# Mutating a minibinder against a stress-response A/B barrel protein

The target was Stress-response A/B barrel domain-containing protein.

Target sequence: MIRHIVFFTVPEENRDAVRKGLSGLTAIPHALKLEIGENVKKDQWGNSVDFIVYGEFENEAALAAYKADPAYDLSTRTVKPLRETRVAADFNSDTAVKAPIR

Starting minibinder: GFKRVVQQMYDAAKAAIAKAKANGGKVDKEDAQKFRQFLFDAMIDYIQASPDDNDPDTVKMYDLKSSLAAIFSKGPVTLETQQEVAAVIKKYL

Folding the sequences together gives this model.
């Protein structure tokens, strides 16, 4: 399973427009779970994250199909000029170090 | 730059074709997934790093992404899929 994580920083004046632009991602099929979160805490270094895209995909093919959807491009075109920074990571949970499940 | 990213994508497509030919013309599921993921990640990384969606090279990358998405939507990744993808990528070099 692939965990897809994207962090955004956004100027305050653009937050409503970015929230709307990111919300369009939830219409794209292929994810087992897709959430657009707003950060409840800011760190002390000024690199505060404002929005989080969190997705779970069965495999790389499902993630690629999500990224290939026209609604993904629409979200990118909407959000990119309004955000400051974007940091993305994908990892395979099958190879991740995990706490024991009980 | 744009040309460097497109060259990397083209090289990956040629490598995938060579691997499939060495495998009796067959593309296994893991290779198909890696091939598709690499290409879309490369195009998305370029688009996301671009400061202006109206920049001619950024427009070309969106067009390339749309073209490859259409090819991959036709069905499973086969040797013919990889060859068609390579041919489309080559047009942007």
């Amino acid at each position: 399973m692939i965990r897809h994580i994207v962090f955004f920083t956004v100027p305050e004046e653009n937050r409503d427009a970015v929230r709307k632009g990111l919300s369009g991602l939830t219409a794209i099929p292929h994810a087992l779970k897709l959430e657009i979160g707003e950060n409840v805490k800011k760190d002390q270094w000024g690199n505060s994250v404002d929005f989080i895209v969190y997705g779970e995909f069965e495999n790389e093919a499902a993630l690629a199909a999500y990224k290939a959807d026209p609604a993904y491009d629409l979200s990118t075109r909407t959000v990119k000029p309004l955000r400051e920074t974007r940091v993305a990571a994908d990892f395979n949970s099958d190879t991740a170090v995990k706490a024991p499940i009980r | 730059g744009f040309k460097r990213v497109v060259q990397q994508m083209y090289d990956a497509a040629k490598a995938a074709i060579a691997k499939a030919k060495a495998n009796g013309g067959k593309v296994d599921k893991e290779d198909a997934q890696k091939f598709r993921q690499f290409l879309f990640d490369a195009m998305i990384d370029y688009i996301q790093a671009s400061p202006d969606d109206n920049d001619p090279d950024t427009v070309k990358m969106y067009d390339l992404k749309s073209s490859l998405a259409a090819i991959f939507s036709k069905g499973p990744v086969t040797l013919e899929t990889q060859q068609e993808v390579a041919a489309v990528i080559k047009k942007y070099l």

Every structure and effect described here rests on a computational prediction of the interface, not on measurement.

1. The first candidate made the mutation Y62→Q in the starting binder, which served as the template until a better design replaced it. Y62, on the binder's helix 3, lay against target residues D73 and R77. Computed binding fell sharply. The binder could no longer be placed reliably on the target, which suggests that a flexible amide is a poor substitute for the broad tyrosine ring.

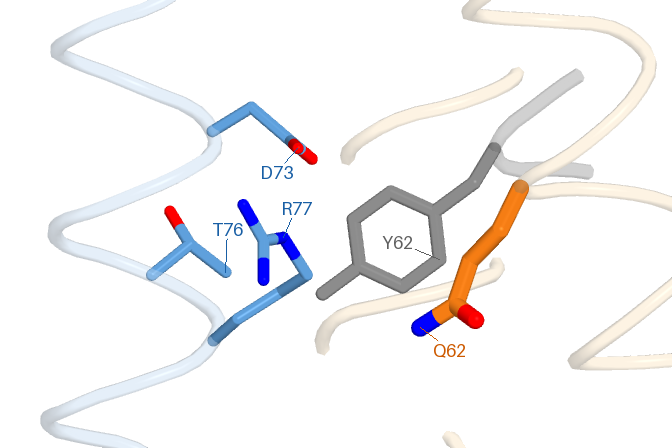
Y62→Q near target D73, T76 and R77, with the old side chain in gray, the new one in orange and the target's residues in blue. Dashes in these pictures mark polar contacts in a single prediction; some don't hold up in repeat predictions, and the text doesn't count them.

2. K65→F replaced a helix 3 lysine that formed a salt bridge with target D73 and a hydrogen bond to the backbone of target K67. The mutation was predicted to be deleterious and was dropped. The binder adopted a different pose, with F65 resting on the target's A71, L74 and S75. Phenylalanine can make neither of the lysine's polar bonds, and the new packing apparently did not make up for them.

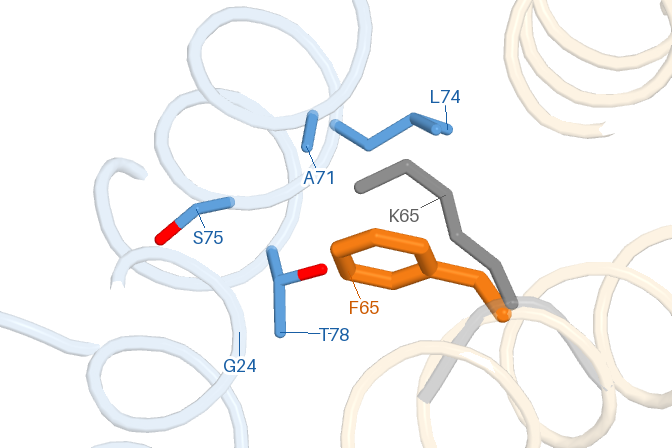
K65→F with target A71, L74 and S75, the old binder laid onto the new pose.

3. Y62→S put a small side chain where the binder's tyrosine had covered target D73 and R77. It was expected to hurt badly, and no dependable pose emerged. Serine keeps a hydroxyl but holds it close to the backbone, so it probably cannot fill the space the ring occupied.

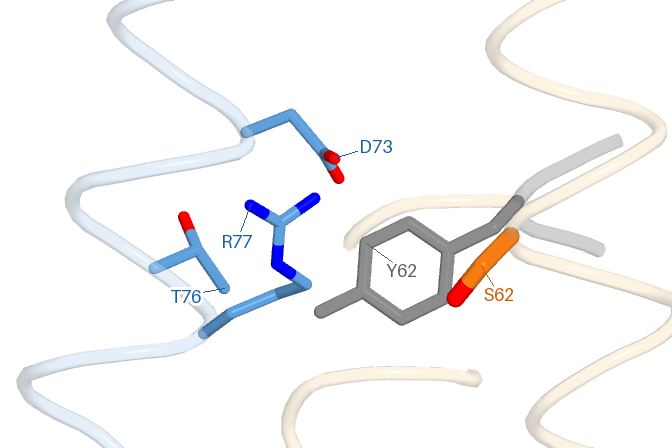
Y62→S beside target D73, T76 and R77.

4. K65→Q exchanged the binder lysine that bonded to target D73 and the K67 backbone for a neutral amide. This was predicted to destabilize the complex severely, and the binder's position became uncertain. Glutamine can still donate hydrogen bonds, so the lysine's positive charge, its longer reach or both seem to matter here.

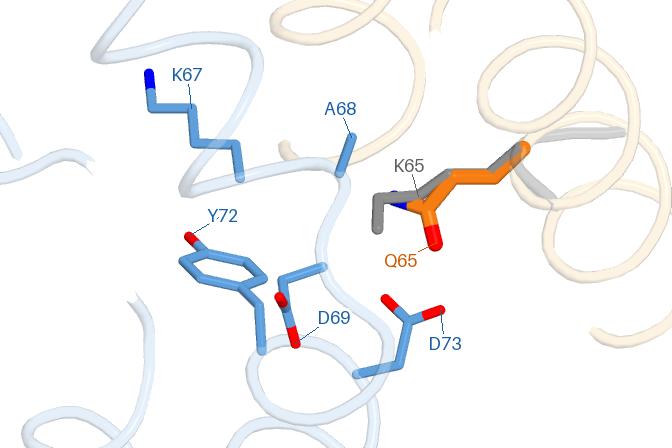
K65→Q laid onto the earlier design's pose, near target K67, Y72 and D73.

5. On the binder's helix 2, Q37→G removed a side chain that leaned against target E60. Computed binding went up substantially, and this candidate became the template. G37 only grazed target A64, so new contacts do not explain the gain. Glycine usually costs a helix some stability, but removing the glutamine may have relieved crowding against the target helix that carries E60 and A64.

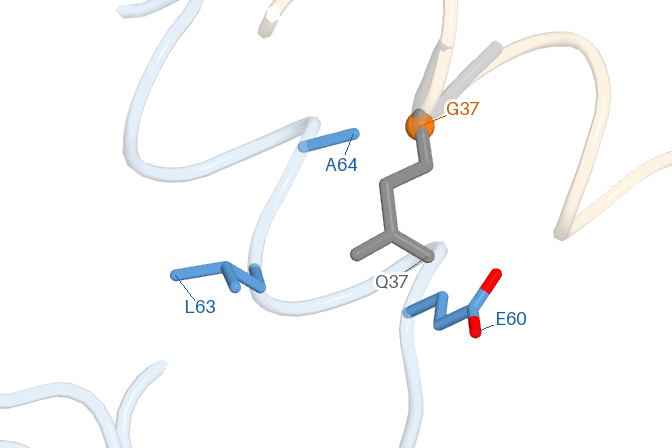
Q37→G opposite target E60, L63 and A64.

6. D41→Y changed a helix 2 aspartate that formed a salt bridge with target K67 while sitting near the like charge of target D90. The mutation was predicted to be highly damaging and was not kept. Y41 found no consistent partner on the target, although the binder's F40 gained a contact with target A64. The large ring may have been hard to accommodate in a polar spot that had held a short side chain.

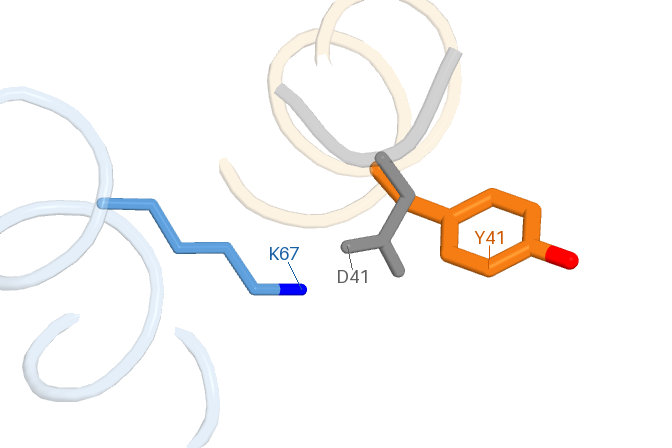
D41→Y next to target K67.

7. Y62→D placed a short, acidic side chain where the binder's ring met target D73 and R77. Computed binding dropped steeply, leaving no trustworthy pose to inspect. An aspartate could in principle pair with R77, but it gives up the ring's surface and brings a negative charge toward D73. Both may have counted against it.

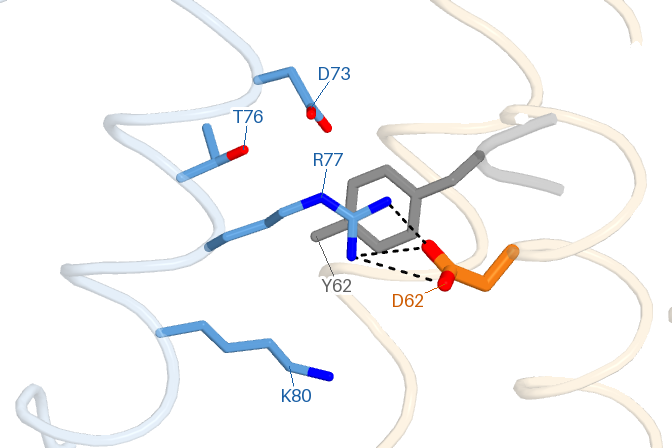
Y62→D among target D73, T76, R77 and K80.

8. D41→N kept the shape of the binder's aspartate but removed the charge that paired with target K67 and lay near target D90. The change was predicted to be neutral, and the template kept D41. N41 made a hydrogen bond to K67 in place of the salt bridge. Weaker attraction to the lysine may have been offset by less repulsion from D90.

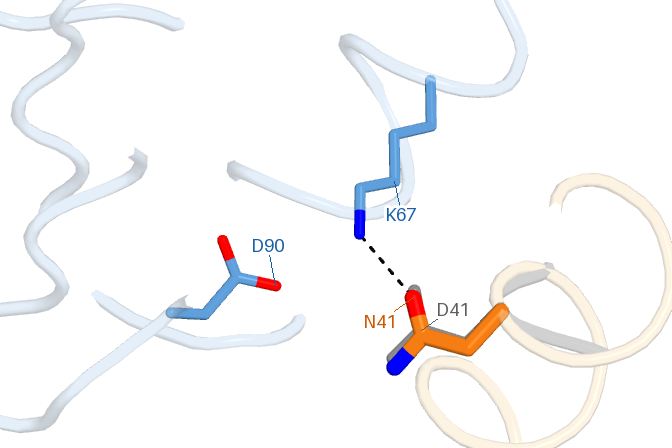
D41→N with target K67 and D90.

9. S50→A altered a binder loop residue whose backbone formed a hydrogen bond with target K80. Computed binding was essentially unchanged, so the serine stayed. A50 made the same bond. Because that interaction belongs to the main chain, the serine hydroxyl appears to add little to it.

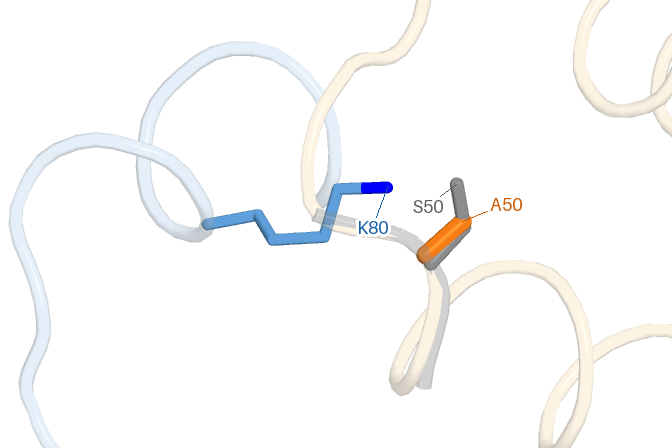
S50→A beside target K80.

10. In the same loop, D53→P replaced an aspartate that formed a salt bridge with target K80. This candidate was predicted to be strongly destabilized and had no well-defined position on the target. Proline cannot pair with the lysine, and its ring restricts the backbone, so it may have distorted the loop as well.

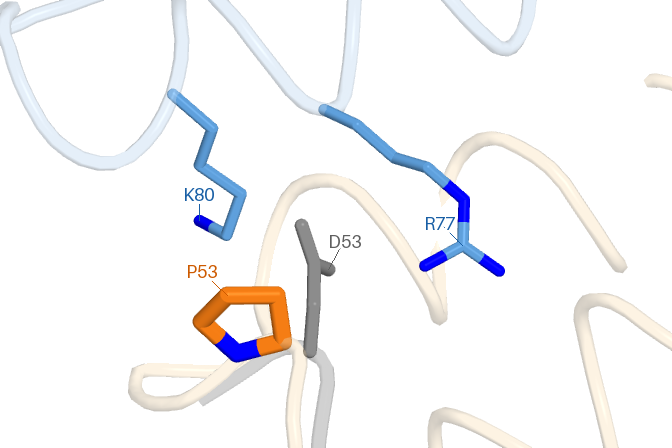
D53→P near target R77 and K80.

11. Y62→E offered a longer acid than aspartate in place of the binder tyrosine that rested on target D73 and R77. It was expected to hurt greatly, and the pose could not be resolved. Extra reach toward R77 did not rescue the acid. With glutamine, serine, aspartate and glutamate all faring so poorly, the simplest explanation is their shared loss of aromatic packing.

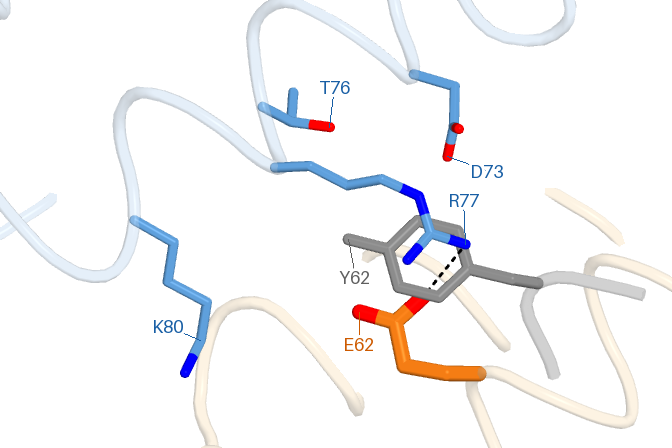
Y62→E among target D73, T76, R77 and K80.

12. R36→M changed a helix 2 arginine that touched target A64. The mutation was predicted to be beneficial and joined G37 in the template. M36 kept the contact with A64 and also reached target A61. These alanines present a small nonpolar patch, which probably suits methionine's flexible, hydrophobic chain better than a side chain ending in a charge.

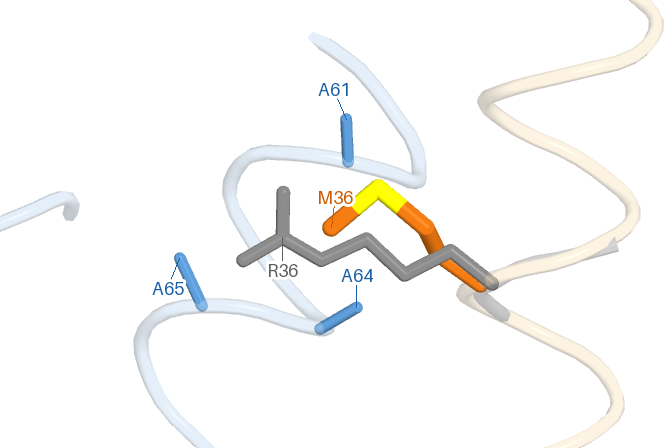
R36→M against target A61, A64 and A65.

13. K91→D reversed a charge on the binder's helix 4, where the lysine had no lasting contact with the target. It was predicted to be tolerated but brought no clear gain and was not carried forward. D91 also stayed clear of the target, so this position was probably too remote for its charge to matter.

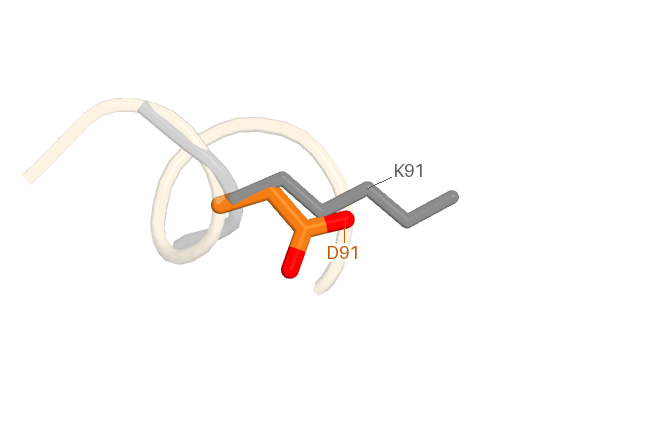
K91→D, with no target residue close enough to be drawn.

14. D53→Q put a neutral amide in place of the binder's loop aspartate, the salt-bridge partner of target K80. Computed binding went down, and D53 was retained. Q53 only brushed target R77, K80 and P81. Hydrogen bonds also disappeared elsewhere, from the binder's I47 backbone to target K80 and from the binder's Q48 to target T76. The salt bridge may therefore help hold this whole corner of the interface in place.

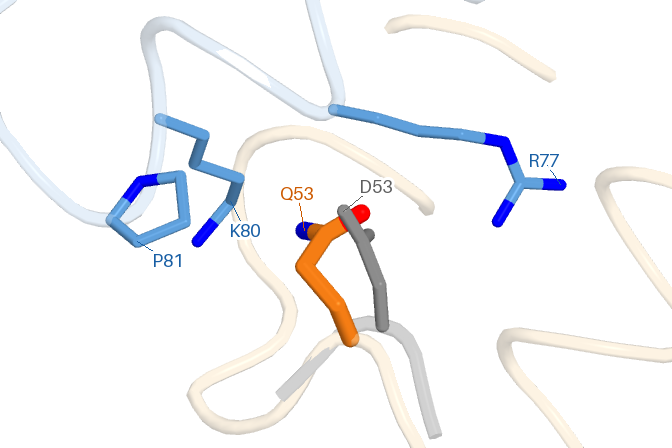
D53→Q near target R77, K80 and P81.

15. Q48→Y replaced a helix 2 glutamine that hydrogen-bonded to target T76 and R83, made a backbone hydrogen bond with R83 and lay against target R86. The swap was predicted to be severely deleterious and was left out. Y48 formed hydrogen bonds with target Y72 and T76 and pressed against T76 and R86, but the links to R83 were gone. The slimmer amide, which both donates and accepts hydrogen bonds, seems to fit this polar site better.

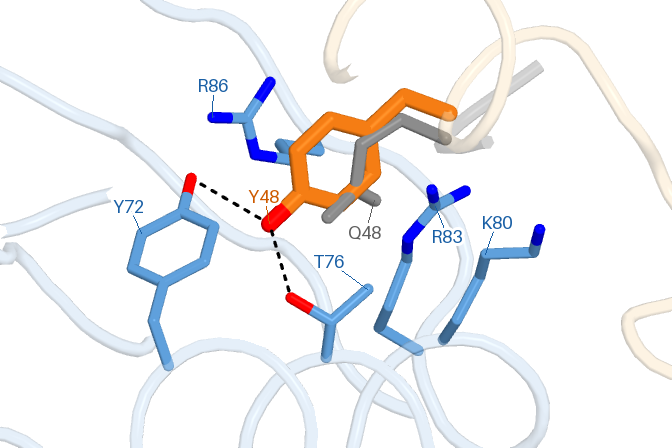
Q48→Y surrounded by target Y72, T76, R83 and R86.

16. I47→H changed the neighboring helix 2 residue, whose backbone formed a hydrogen bond with target K80. Computed binding fell a long way, and the template kept its isoleucine. H47 preserved the backbone bond, so the contacts do not account for the loss. The shape or hydrophobicity of isoleucine may support local packing in a way that histidine cannot.

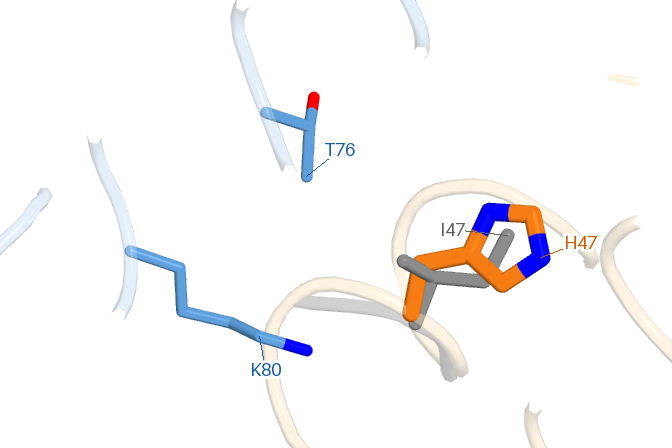
I47→H beside target T76 and K80.

17. D41→S shortened and neutralized the binder residue that paired with target K67 near target D90. The predicted effect was neutral, and the template stayed as it was. S41 made only glancing contact with K67. Taken with the asparagine result, this suggests that the salt bridge brought little net benefit and that tyrosine's problem was its bulk.

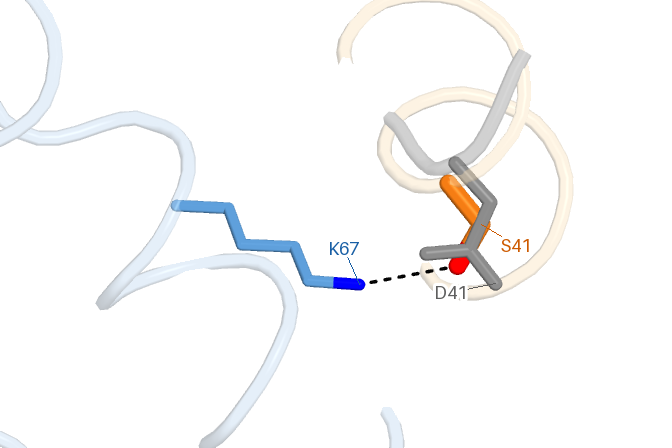
D41→S next to target K67.

18. I44→D put a charge in place of a hydrophobic helix 2 residue that sat against target K67 and Y72. The mutation was predicted to be advantageous and was kept. D44 retained both packing contacts while adding salt bridges to target K67 and R86 and a hydrogen bond to Y72. Placing a carboxylate in an interface can be costly, but here the nearby positive charges and the tyrosine probably repaid that cost.

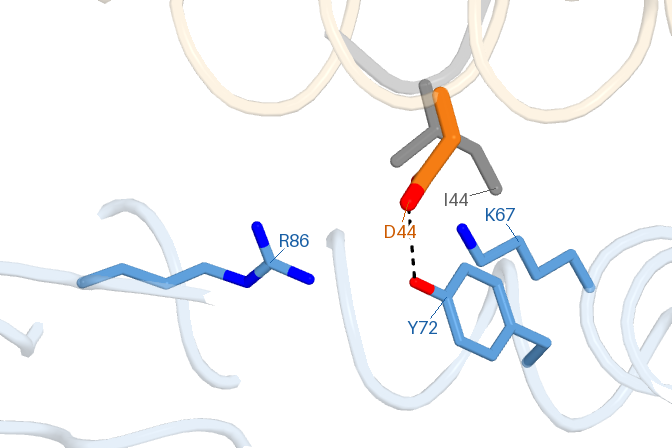
I44→D with target K67, Y72 and R86.

The best design overall carried R36→M + Q37→G + I44→D. Its computed binding was far above that of the starting binder, and its interface was predicted with confidence.

Final minibinder: GFKRVVQQMYDAAKAAIAKAKANGGKVDKEDAQKFMGFLFDAMDDYIQASPDDNDPDTVKMYDLKSSLAAIFSKGPVTLETQQEVAAVIKKYL

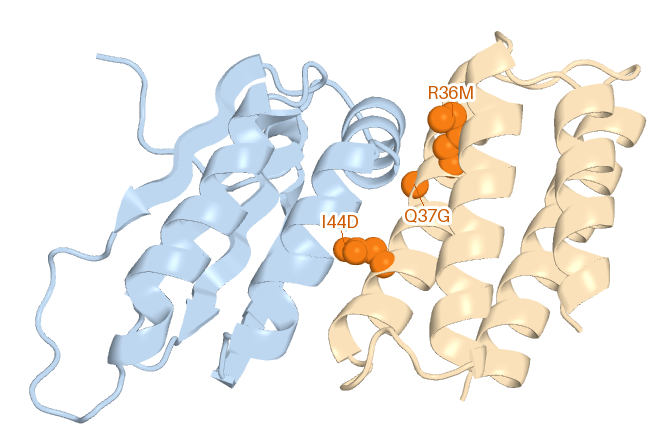
The final complex, with the target in pale blue, the binder in pale orange and the side chains that differ from the start as orange spheres.

Against this target, the predictions favor a binder whose helix 2 changes character along its length. Its early turns face the target's alanine-rich helix: in the final model, the binder's Q33 met target N59 and A61, M36 met A61, and F40 covered A64 and A68. Methionine was preferred to arginine at position 36, and glycine was strongly preferred to glutamine at 37, while 33 and 40 were not varied. Farther along, the target turns polar and basic. There the predictions favor aspartate at binder position 44, paired with target K67 and R86, and glutamine at 48, bonded to target T76 and R83.

Beyond that stretch, they favor keeping the binder's I47 and the acidic D53 around target K80, the aromatic Y62 against target D73 and R77, and the positive K65 opposite D73. There was more freedom at binder position 41, which accepted aspartate, asparagine or serine, at 50, which bonded through its backbone, and at the distant 91. The changes to avoid, by these predictions, are tyrosine at 41 or 48, histidine at 47, a smaller polar or acidic residue at 62, and loss of the charge at 53 or 65.